The starting design is an 87-residue helical minibinder set against a catechol 2,3-dioxygenase-like lactoylglutathione lyase family enzyme from Bacillaceae.

Target: MIQRKLNTVFIPVVNLKESVDWYEKVLGFEIDPVQYNEIEELPVYTFQMGETSLTLEEEKGFIPPAYNVPICNFHTTQIEKVREDFHEKGVTIESGIITFPGFSYFNFRDVNGNLLMICTG

Starting binder: SLEPVLQEFITRMKPLLAKYGLSTSRMDELEAETNAVADDDSLSAEEKLAEYQGIMMNVVMAGYYASRDNPDMRKEFEEIIEWGMQQ

Structure prediction before any mutation:
Amino acid sequence: MIQRKLNTVFIPVVNLKESVDWYEKVLGFEIDPVQYNEIEELPVYTFQMGETSLTLEEEKGFIPPAYNVPICNFHTTQIEKVREDFHEKGVTIESGIITFPGFSYFNFRDVNGNLLMICTG
Amino acid sequence: SLEPVLQEFITRMKPLLAKYGLSTSRMDELEAETNAVADDDSLSAEEKLAEYQGIMMNVVMAGYYASRDNPDMRKEFEEIIEWGMQQ
């Protein structure tokens, strides 16, 4: 029986350590010092996102497609503040905040060019 | 409310997909899901809104996927997005 639980979302990255540092600095994801201490020796790093894991996987030669799909989205209750913070940090933001009745989102690119989304829904 | 915007968004997506030779079957499924939520009297208004938000996200993601390799199609999809923002 498959449970209704998403275990892991994988994100391809060019340089693992640089990407982990970027995710911590920009998205505020907490660094696990034990796993981080081994980062030069492993091809993966995992952020715990509650019941789901976000795993960065090093892929030499990774090139993001020009017109790709957001891999996943991250939730916020303060989307305007998040977008302003990303702008100050030099994050590539794909649009202004797109607002429909009842939810808002914007797309951005991580340090590898992966397309991701911040949303309120 | 979100339901009329969602219904019209789906309606606009179908001719876009067809213009570029793509199946509309995903939009037909999302339309059916929207109608099922609207018709479900066991859901509160708040519960229906949450369901419509999820369906709208699926419609938006389908549009990004369908237009992932076609800049002309992406531009037309983004015009539907812009229409939705004005509602």

All structures and outcomes here come from computation, with nothing measured in the laboratory.

The binder's third helix supplies much of the interface. Its Met56, Met57 and Val60 cover the target's strand residues Phe100, Phe103, Tyr105 and Met117, while its Met61, Tyr64 and Tyr65, followed by Arg68, meet the target loop from Tyr67 to Pro70. The first helix rests on target Phe100 and Pro101, and the fourth on target Ile98 and Phe100. Each mutant carries substitutions in the working design, meaning the best binder so far.

Problem. Binder Asp69 grazes target Tyr67, and binder Gly84 skims target Thr99, Phe100 and Pro101. What does Asp69Asn/Gly84Leu do?

Solution. Predicted binding is much weaker, and the mutant cannot be placed reliably. Leucine may crowd a spot where glycine lets the helix approach closely, but either substitution could be responsible.

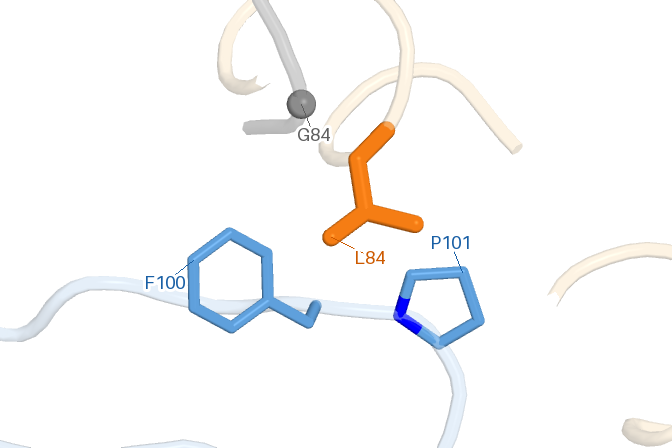
Gly84Leu beside target Phe100 and Pro101, with the old residue gray, the new one orange and the target's residues blue. In every panel, a dashed line is a polar contact in that particular model; some don't hold up in repeat predictions, and the text doesn't count them.

Problem. Binder Met56 lies against target Phe100 and Phe103. How does Met56Glu fare?

Solution. It weakens predicted binding and leaves the binder's position uncertain. A carboxylate is costly to strip of water, and phenylalanine rings probably offer little in return.

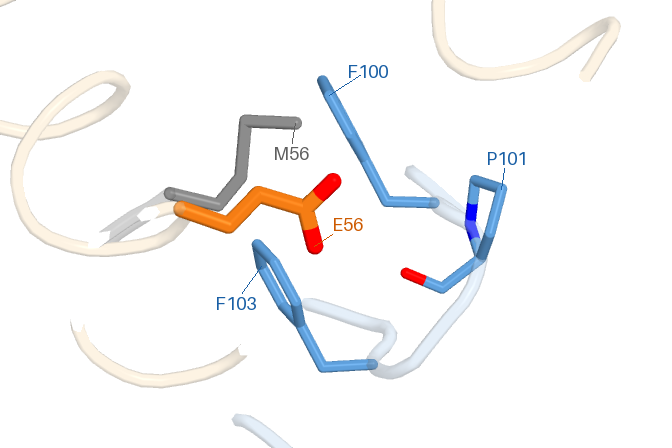
Met56Glu with target Phe100, Pro101 and Phe103.

Problem. Binder Gln53 hydrogen-bonds to the backbone of target Gly102, and binder Asp69 brushes target Tyr67. What follows from Gln53Leu/Asp69Val?

Solution. The result is far weaker predicted binding, with no dependable model of the complex. Leucine cannot make glutamine's hydrogen bond, a plausible cost, though valine might also disturb the binder's loop.

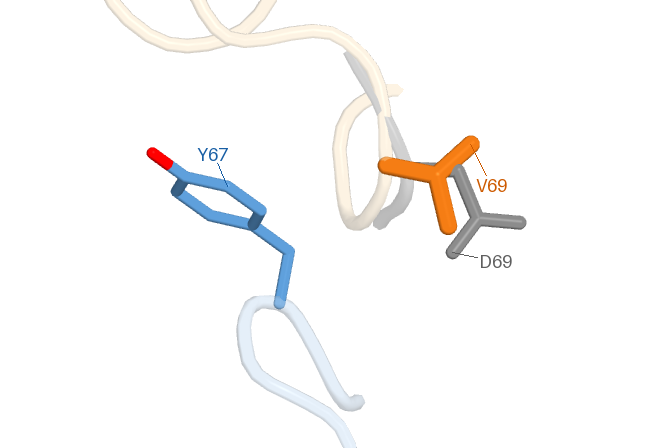
Asp69Val near target Tyr67, with the mutant overlaid on the working design's pose.

Problem. Binder Gln53 bonds to target Gly102, while binder Arg68 leans on target Tyr67 and Val69. What happens with Gln53Phe/Arg68Tyr?

Solution. Predicted binding weakens sharply, and no clear arrangement emerges. Rigid rings replace flexible polar side chains, so the lost hydrogen bond, a poor fit or both may contribute.

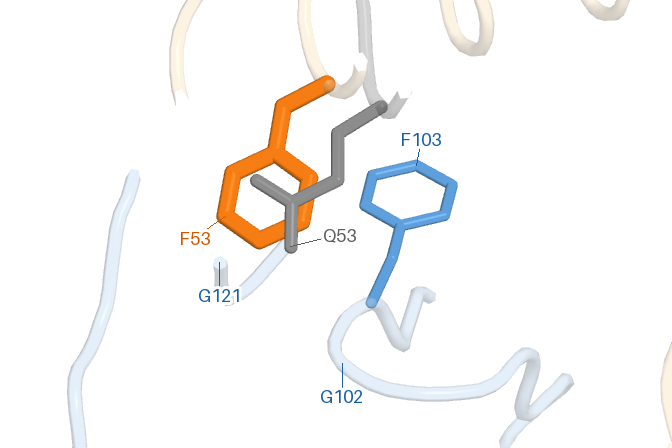
Gln53Phe beside target Gly102, Phe103 and Gly121.

Problem. Binder Tyr64 touches target Pro70 and Tyr105 and hydrogen-bonds to target Tyr105 and Asn107, while binder Arg68 meets target Tyr67 and Val69. How does Tyr64Arg/Arg68Phe compare?

Solution. This mutant is predicted to bind much more weakly, and its contacts are unresolved. Arginine may bring charge into a partly buried site, but its effect cannot be separated from that of phenylalanine.

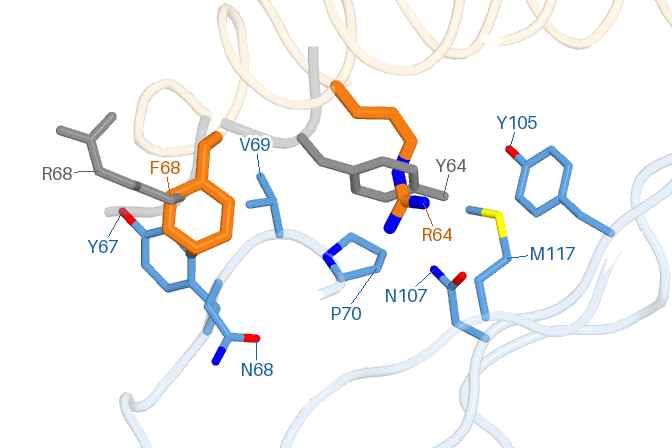
Tyr64Arg/Arg68Phe among target Tyr67, Val69, Pro70, Tyr105 and Asn107.

Problem. Ile81, on the binder's fourth helix, nestles against target Ile98 and Phe100. What is the effect of Ile81Phe?

Solution. Predicted binding becomes far weaker, with no settled placement. Both side chains are hydrophobic, which suggests that this site is particular about size and shape.

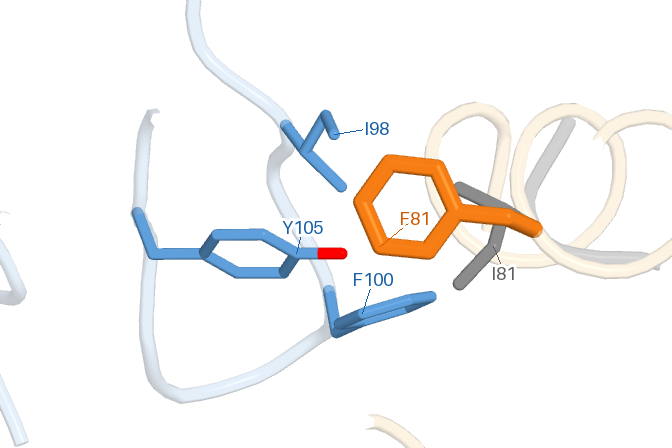
Ile81Phe, overlaid on the working design's pose, with target Ile98, Phe100 and Tyr105.

Problem. Binder Met57 contacts target Phe103 and Met117, whereas binder Pro71 has no lasting partner on the target. What comes of Met57Tyr/Pro71Leu?

Solution. Predicted binding is about the same, so the working design stands. Tyrosine keeps methionine's partners and reaches target Asn73, and Leu71 remains unengaged. Binder Leu2 loses target Pro101, so gains and losses may cancel.

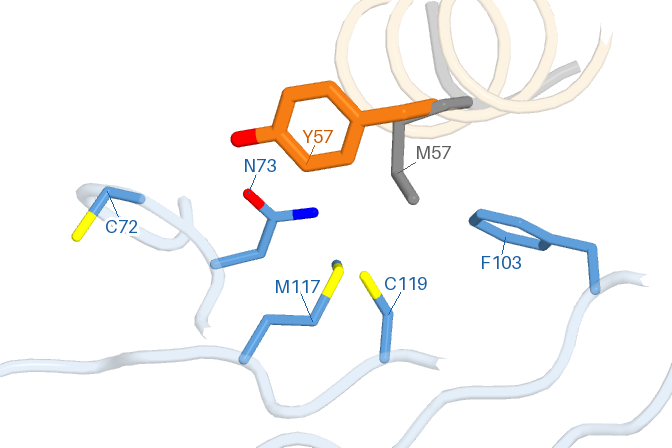
Met57Tyr with target Asn73, Phe103 and Met117.

Problem. Binder Ile81 sits on target Ile98 and Phe100. How does Ile81Tyr behave?

Solution. Much weaker binding is predicted, and the complex is poorly defined. Tyrosine fares like phenylalanine despite its hydroxyl, probably because a flat ring cannot occupy the space as branched isoleucine does.

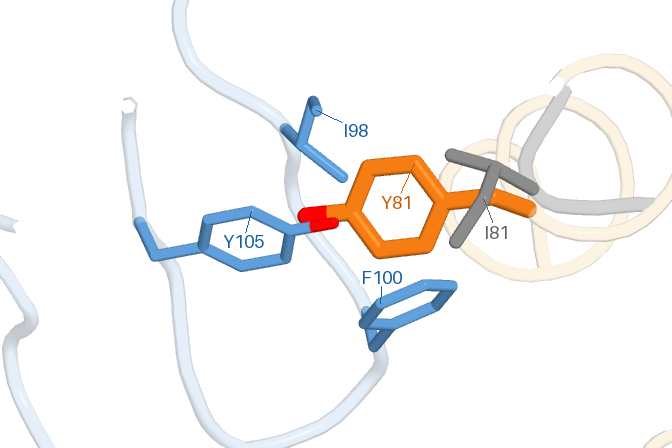
Ile81Tyr, superposed on the working design's pose, near target Ile98, Phe100 and Tyr105.

Problem. Binder Phe9 and Ile81 both meet target Phe100, and the latter also meets target Ile98. What does Phe9Asp/Ile81Gly do?

Solution. Predicted binding is weaker, without a trustworthy pose. The pair removes hydrophobic surface and adds a charge, likely leaving target Phe100 poorly covered. Glycine may also loosen the helix.

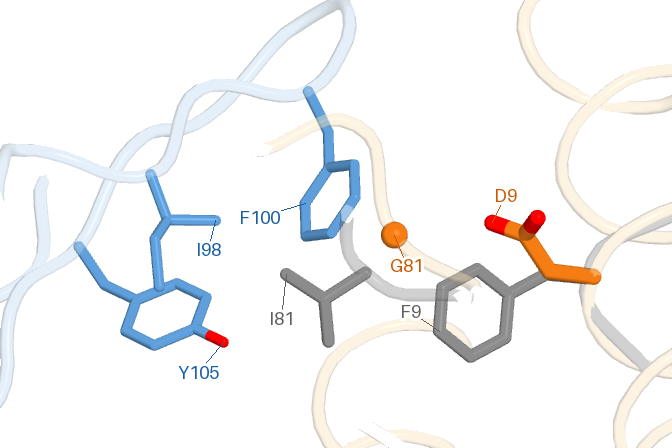
Phe9Asp/Ile81Gly, overlaid on the working design's pose, with target Ile98, Phe100 and Tyr105.

Problem. Binder Val60 rests on target Phe100 and Tyr105, and binder Tyr64 touches target Pro70 and hydrogen-bonds to target Tyr105 and Asn107. Where does Val60Ile/Tyr64Leu lead?

Solution. Predicted binding hardly moves, and the pair is not kept. Ile60 adds target Phe103, as does binder Gln53, while Leu64 retains only target Pro70. Extra packing may offset the lost hydrogen bonds, or those bonds may contribute little.

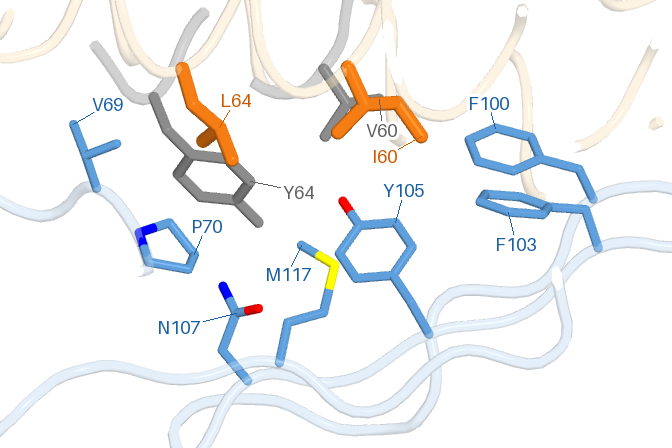
Val60Ile/Tyr64Leu among target Pro70, Phe100, Phe103, Tyr105 and Asn107.

Problem. Binder Gly84 lies just within reach of target Thr99, Phe100 and Pro101. What happens with Gly84Trp?

Solution. The substitution gives weaker predicted binding and an uncertain placement. The gap between helix and target is probably too narrow for a bulky side chain.

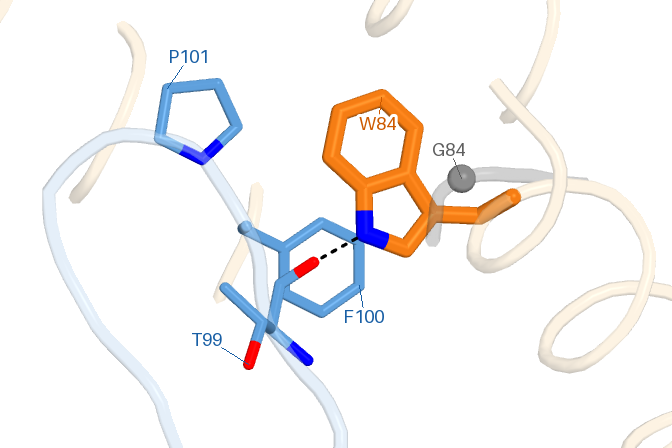
Gly84Trp beside target Thr99, Phe100 and Pro101.

Problem. Binder Val60 contacts target Phe100 and Tyr105, and binder Tyr65 contacts target Val69. How does Val60Trp/Tyr65Ile fare?

Solution. Predicted binding is far weaker, and new contacts cannot be assigned. Tryptophan may overfill valine's place in the middle of the interface, although isoleucine could share the blame.

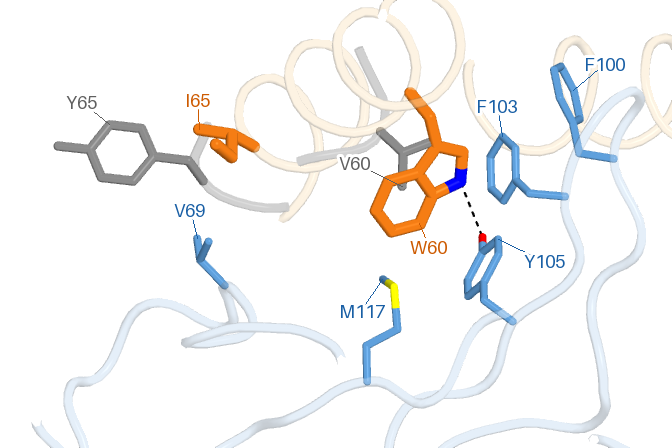
Val60Trp/Tyr65Ile with target Val69, Phe100, Phe103 and Tyr105.

Problem. Binder Met56 presses on target Phe100 and Phe103, and binder Gly84 skims target Thr99 through Pro101. What results from Met56Phe/Gly84Leu?

Solution. The pair weakens predicted binding, leaving no reliable structure. Phenylalanine lacks methionine's pliability, and leucine again adds bulk in place of glycine. Either might hold the surfaces apart.

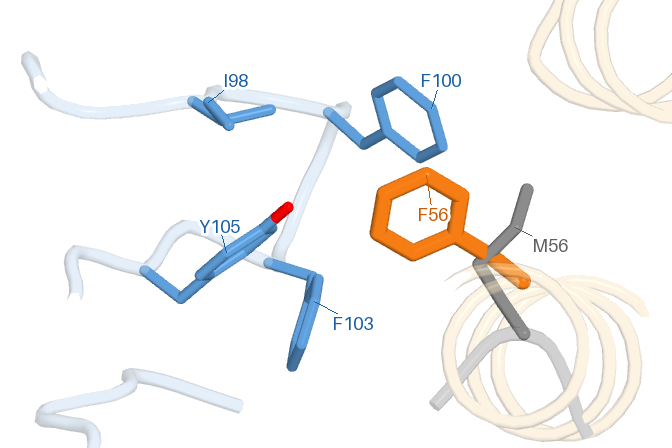
Met56Phe among target Ile98, Phe100, Phe103 and Tyr105.

Problem. Binder Leu2 lies on target Pro101, and binder Tyr65 on target Val69. What does Leu2Ile/Tyr65Trp do?

Solution. Predicted binding is stronger, and this mutant becomes the working design. Trp65 stays on target Val69, Ile2 only grazes target Pro101 through Phe103, and binder Gln53 gains target Phe103. The broader ring may cover the valine better, but neither substitution is tested alone.

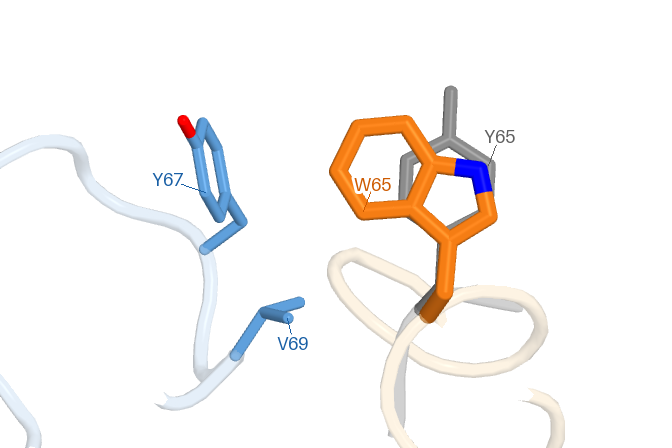
Tyr65Trp beside target Tyr67 and Val69.

Problem. Binder Val60 now rests on target Tyr105. What is the effect of Val60Met?

Solution. It makes predicted binding much weaker, with no convincing pose. Since isoleucine is tolerated in one pair and tryptophan is not in another, the site seems to prefer a compact, beta-branched side chain.

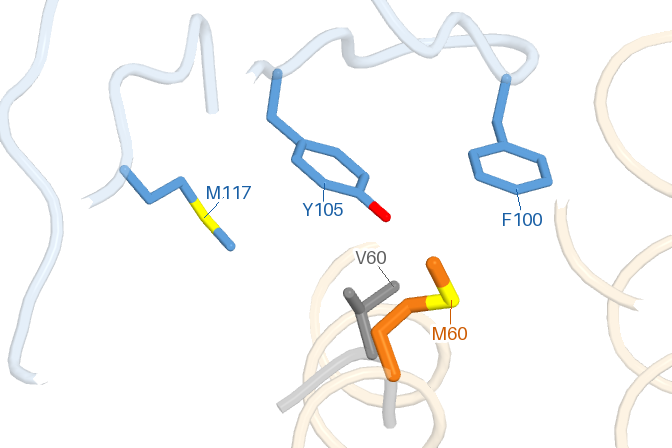
Val60Met with target Phe100, Tyr105 and Met117.

Problem. Binder Ile81 still meets target Ile98 and Phe100. How does Ile81Ala compare?

Solution. Far weaker binding is predicted, and the binder's position is unclear. Alanine probably leaves a hollow where the aromatic rings fit badly, pointing to a need for medium-sized aliphatic bulk.

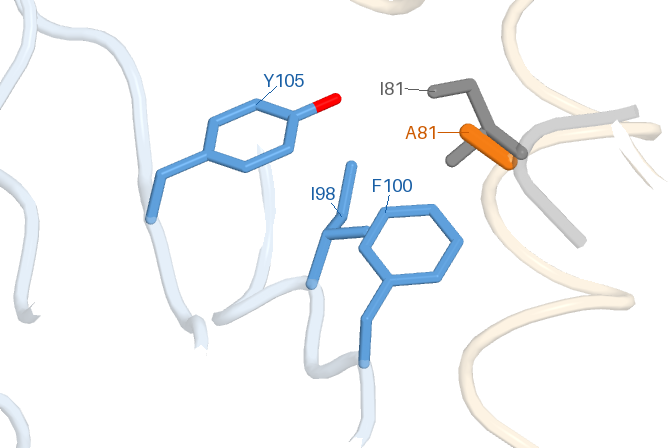
Ile81Ala near target Ile98, Phe100 and Tyr105.

Problem. Binder Ile2 brushes target Pro101 through Phe103, and binder Met57 now contacts target Phe103 and Cys119. What follows from Ile2Leu/Met57Ala?

Solution. Predicted binding strengthens, and both substitutions join Trp65 in the working design. The restored Leu2 settles on target Gly102 and Phe103, Ala57 keeps target Phe103, and binder Met61 gains target Cys72. Small, helix-favoring alanine may let its neighbors seat differently, though the credit belongs to the pair.

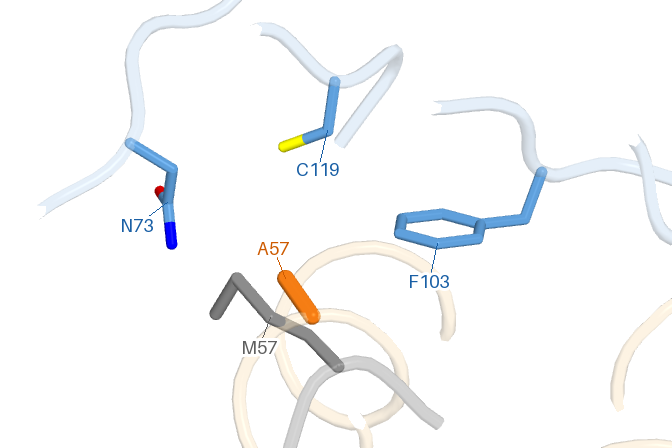
Met57Ala with target Asn73, Phe103 and Cys119.

Problem. Binder Pro15 makes no persistent target contact, while binder Trp65 now touches target Tyr67 and Val69. What happens with Pro15Glu/Trp65Tyr?

Solution. Predicted binding is essentially unchanged, so the working design keeps Pro15 and Trp65. Tyr65 holds only target Val69, and binder Arg68 loses target Tyr67. Either ring appears adequate here, unless glutamate masks a loss.

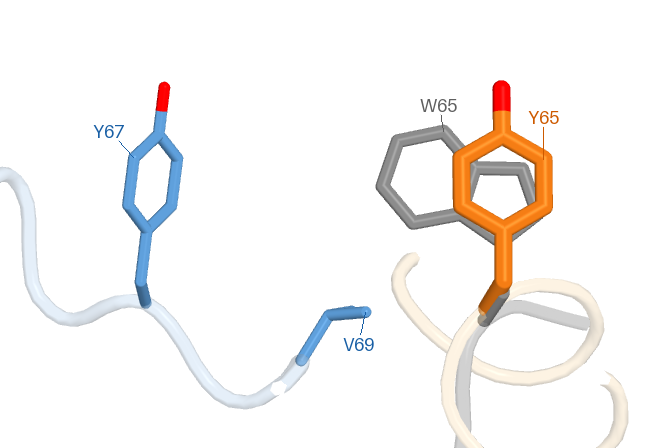
Trp65Tyr beside target Tyr67 and Val69.

Problem. Binder Met85 lies against target Ile98 and Phe100. What does Met85Gln do?

Solution. It yields stronger predicted binding and enters the working design. Gln85 keeps both partners, while binder Arg68 loses target Val69, so the contacts do not explain the gain. Perhaps a polar tip suits a position so near the chain's end.

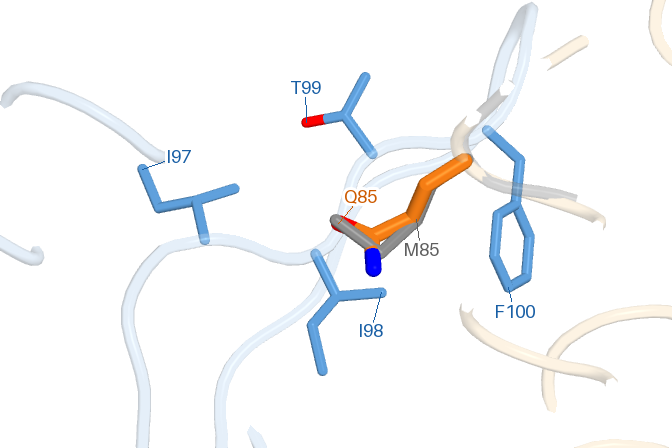
Met85Gln with target Ile97, Ile98, Thr99 and Phe100.

The best design overall differs from the start by Met57Ala/Tyr65Trp/Met85Gln. Its predicted binding is much stronger, and its interface is modelled with confidence.

Final binder: SLEPVLQEFITRMKPLLAKYGLSTSRMDELEAETNAVADDDSLSAEEKLAEYQGIMANVVMAGYWASRDNPDMRKEFEEIIEWGQQQ

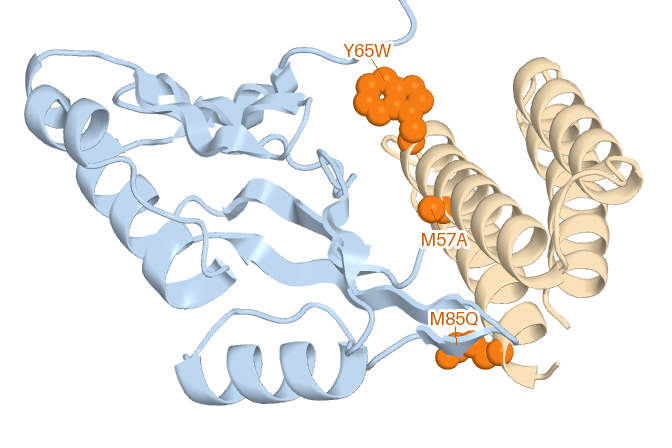
The final complex, with the target pale blue, the binder pale orange and the side chains of Met57Ala/Tyr65Trp/Met85Gln as orange spheres.

The predictions favor a closely fitted hydrophobic cover over target Ile98, Phe100, Phe103 and Tyr105. On the binder, this means aromatic Phe9, flexible nonpolar Met56, a compact branched residue at position 60 and isoleucine at position 81. Around that core, they favor binder Leu2 against target Pro101 through Phe103, and binder Gln53 bonded to the backbone of target Gly102. Binder position 85 does better with glutamine than methionine, and position 57 can be as small as alanine.

Along the target loop from Tyr67 to Cys72, the favored binder presents Met61, Tyr64, an aromatic ring at position 65 and Arg68, while its Arg74 hydrogen-bonds to the backbone of target Tyr67 and Asn68. Leucine can replace binder Tyr64, at least alongside Ile60.

The predictions argue against charge facing the target's phenylalanines, long or bulky residues at binder position 60, rings or very small residues at 81, and bulk at 84. Replacing binder Gln53, Arg68 or Asp69 also looks unfavorable, though that evidence comes only from paired substitutions.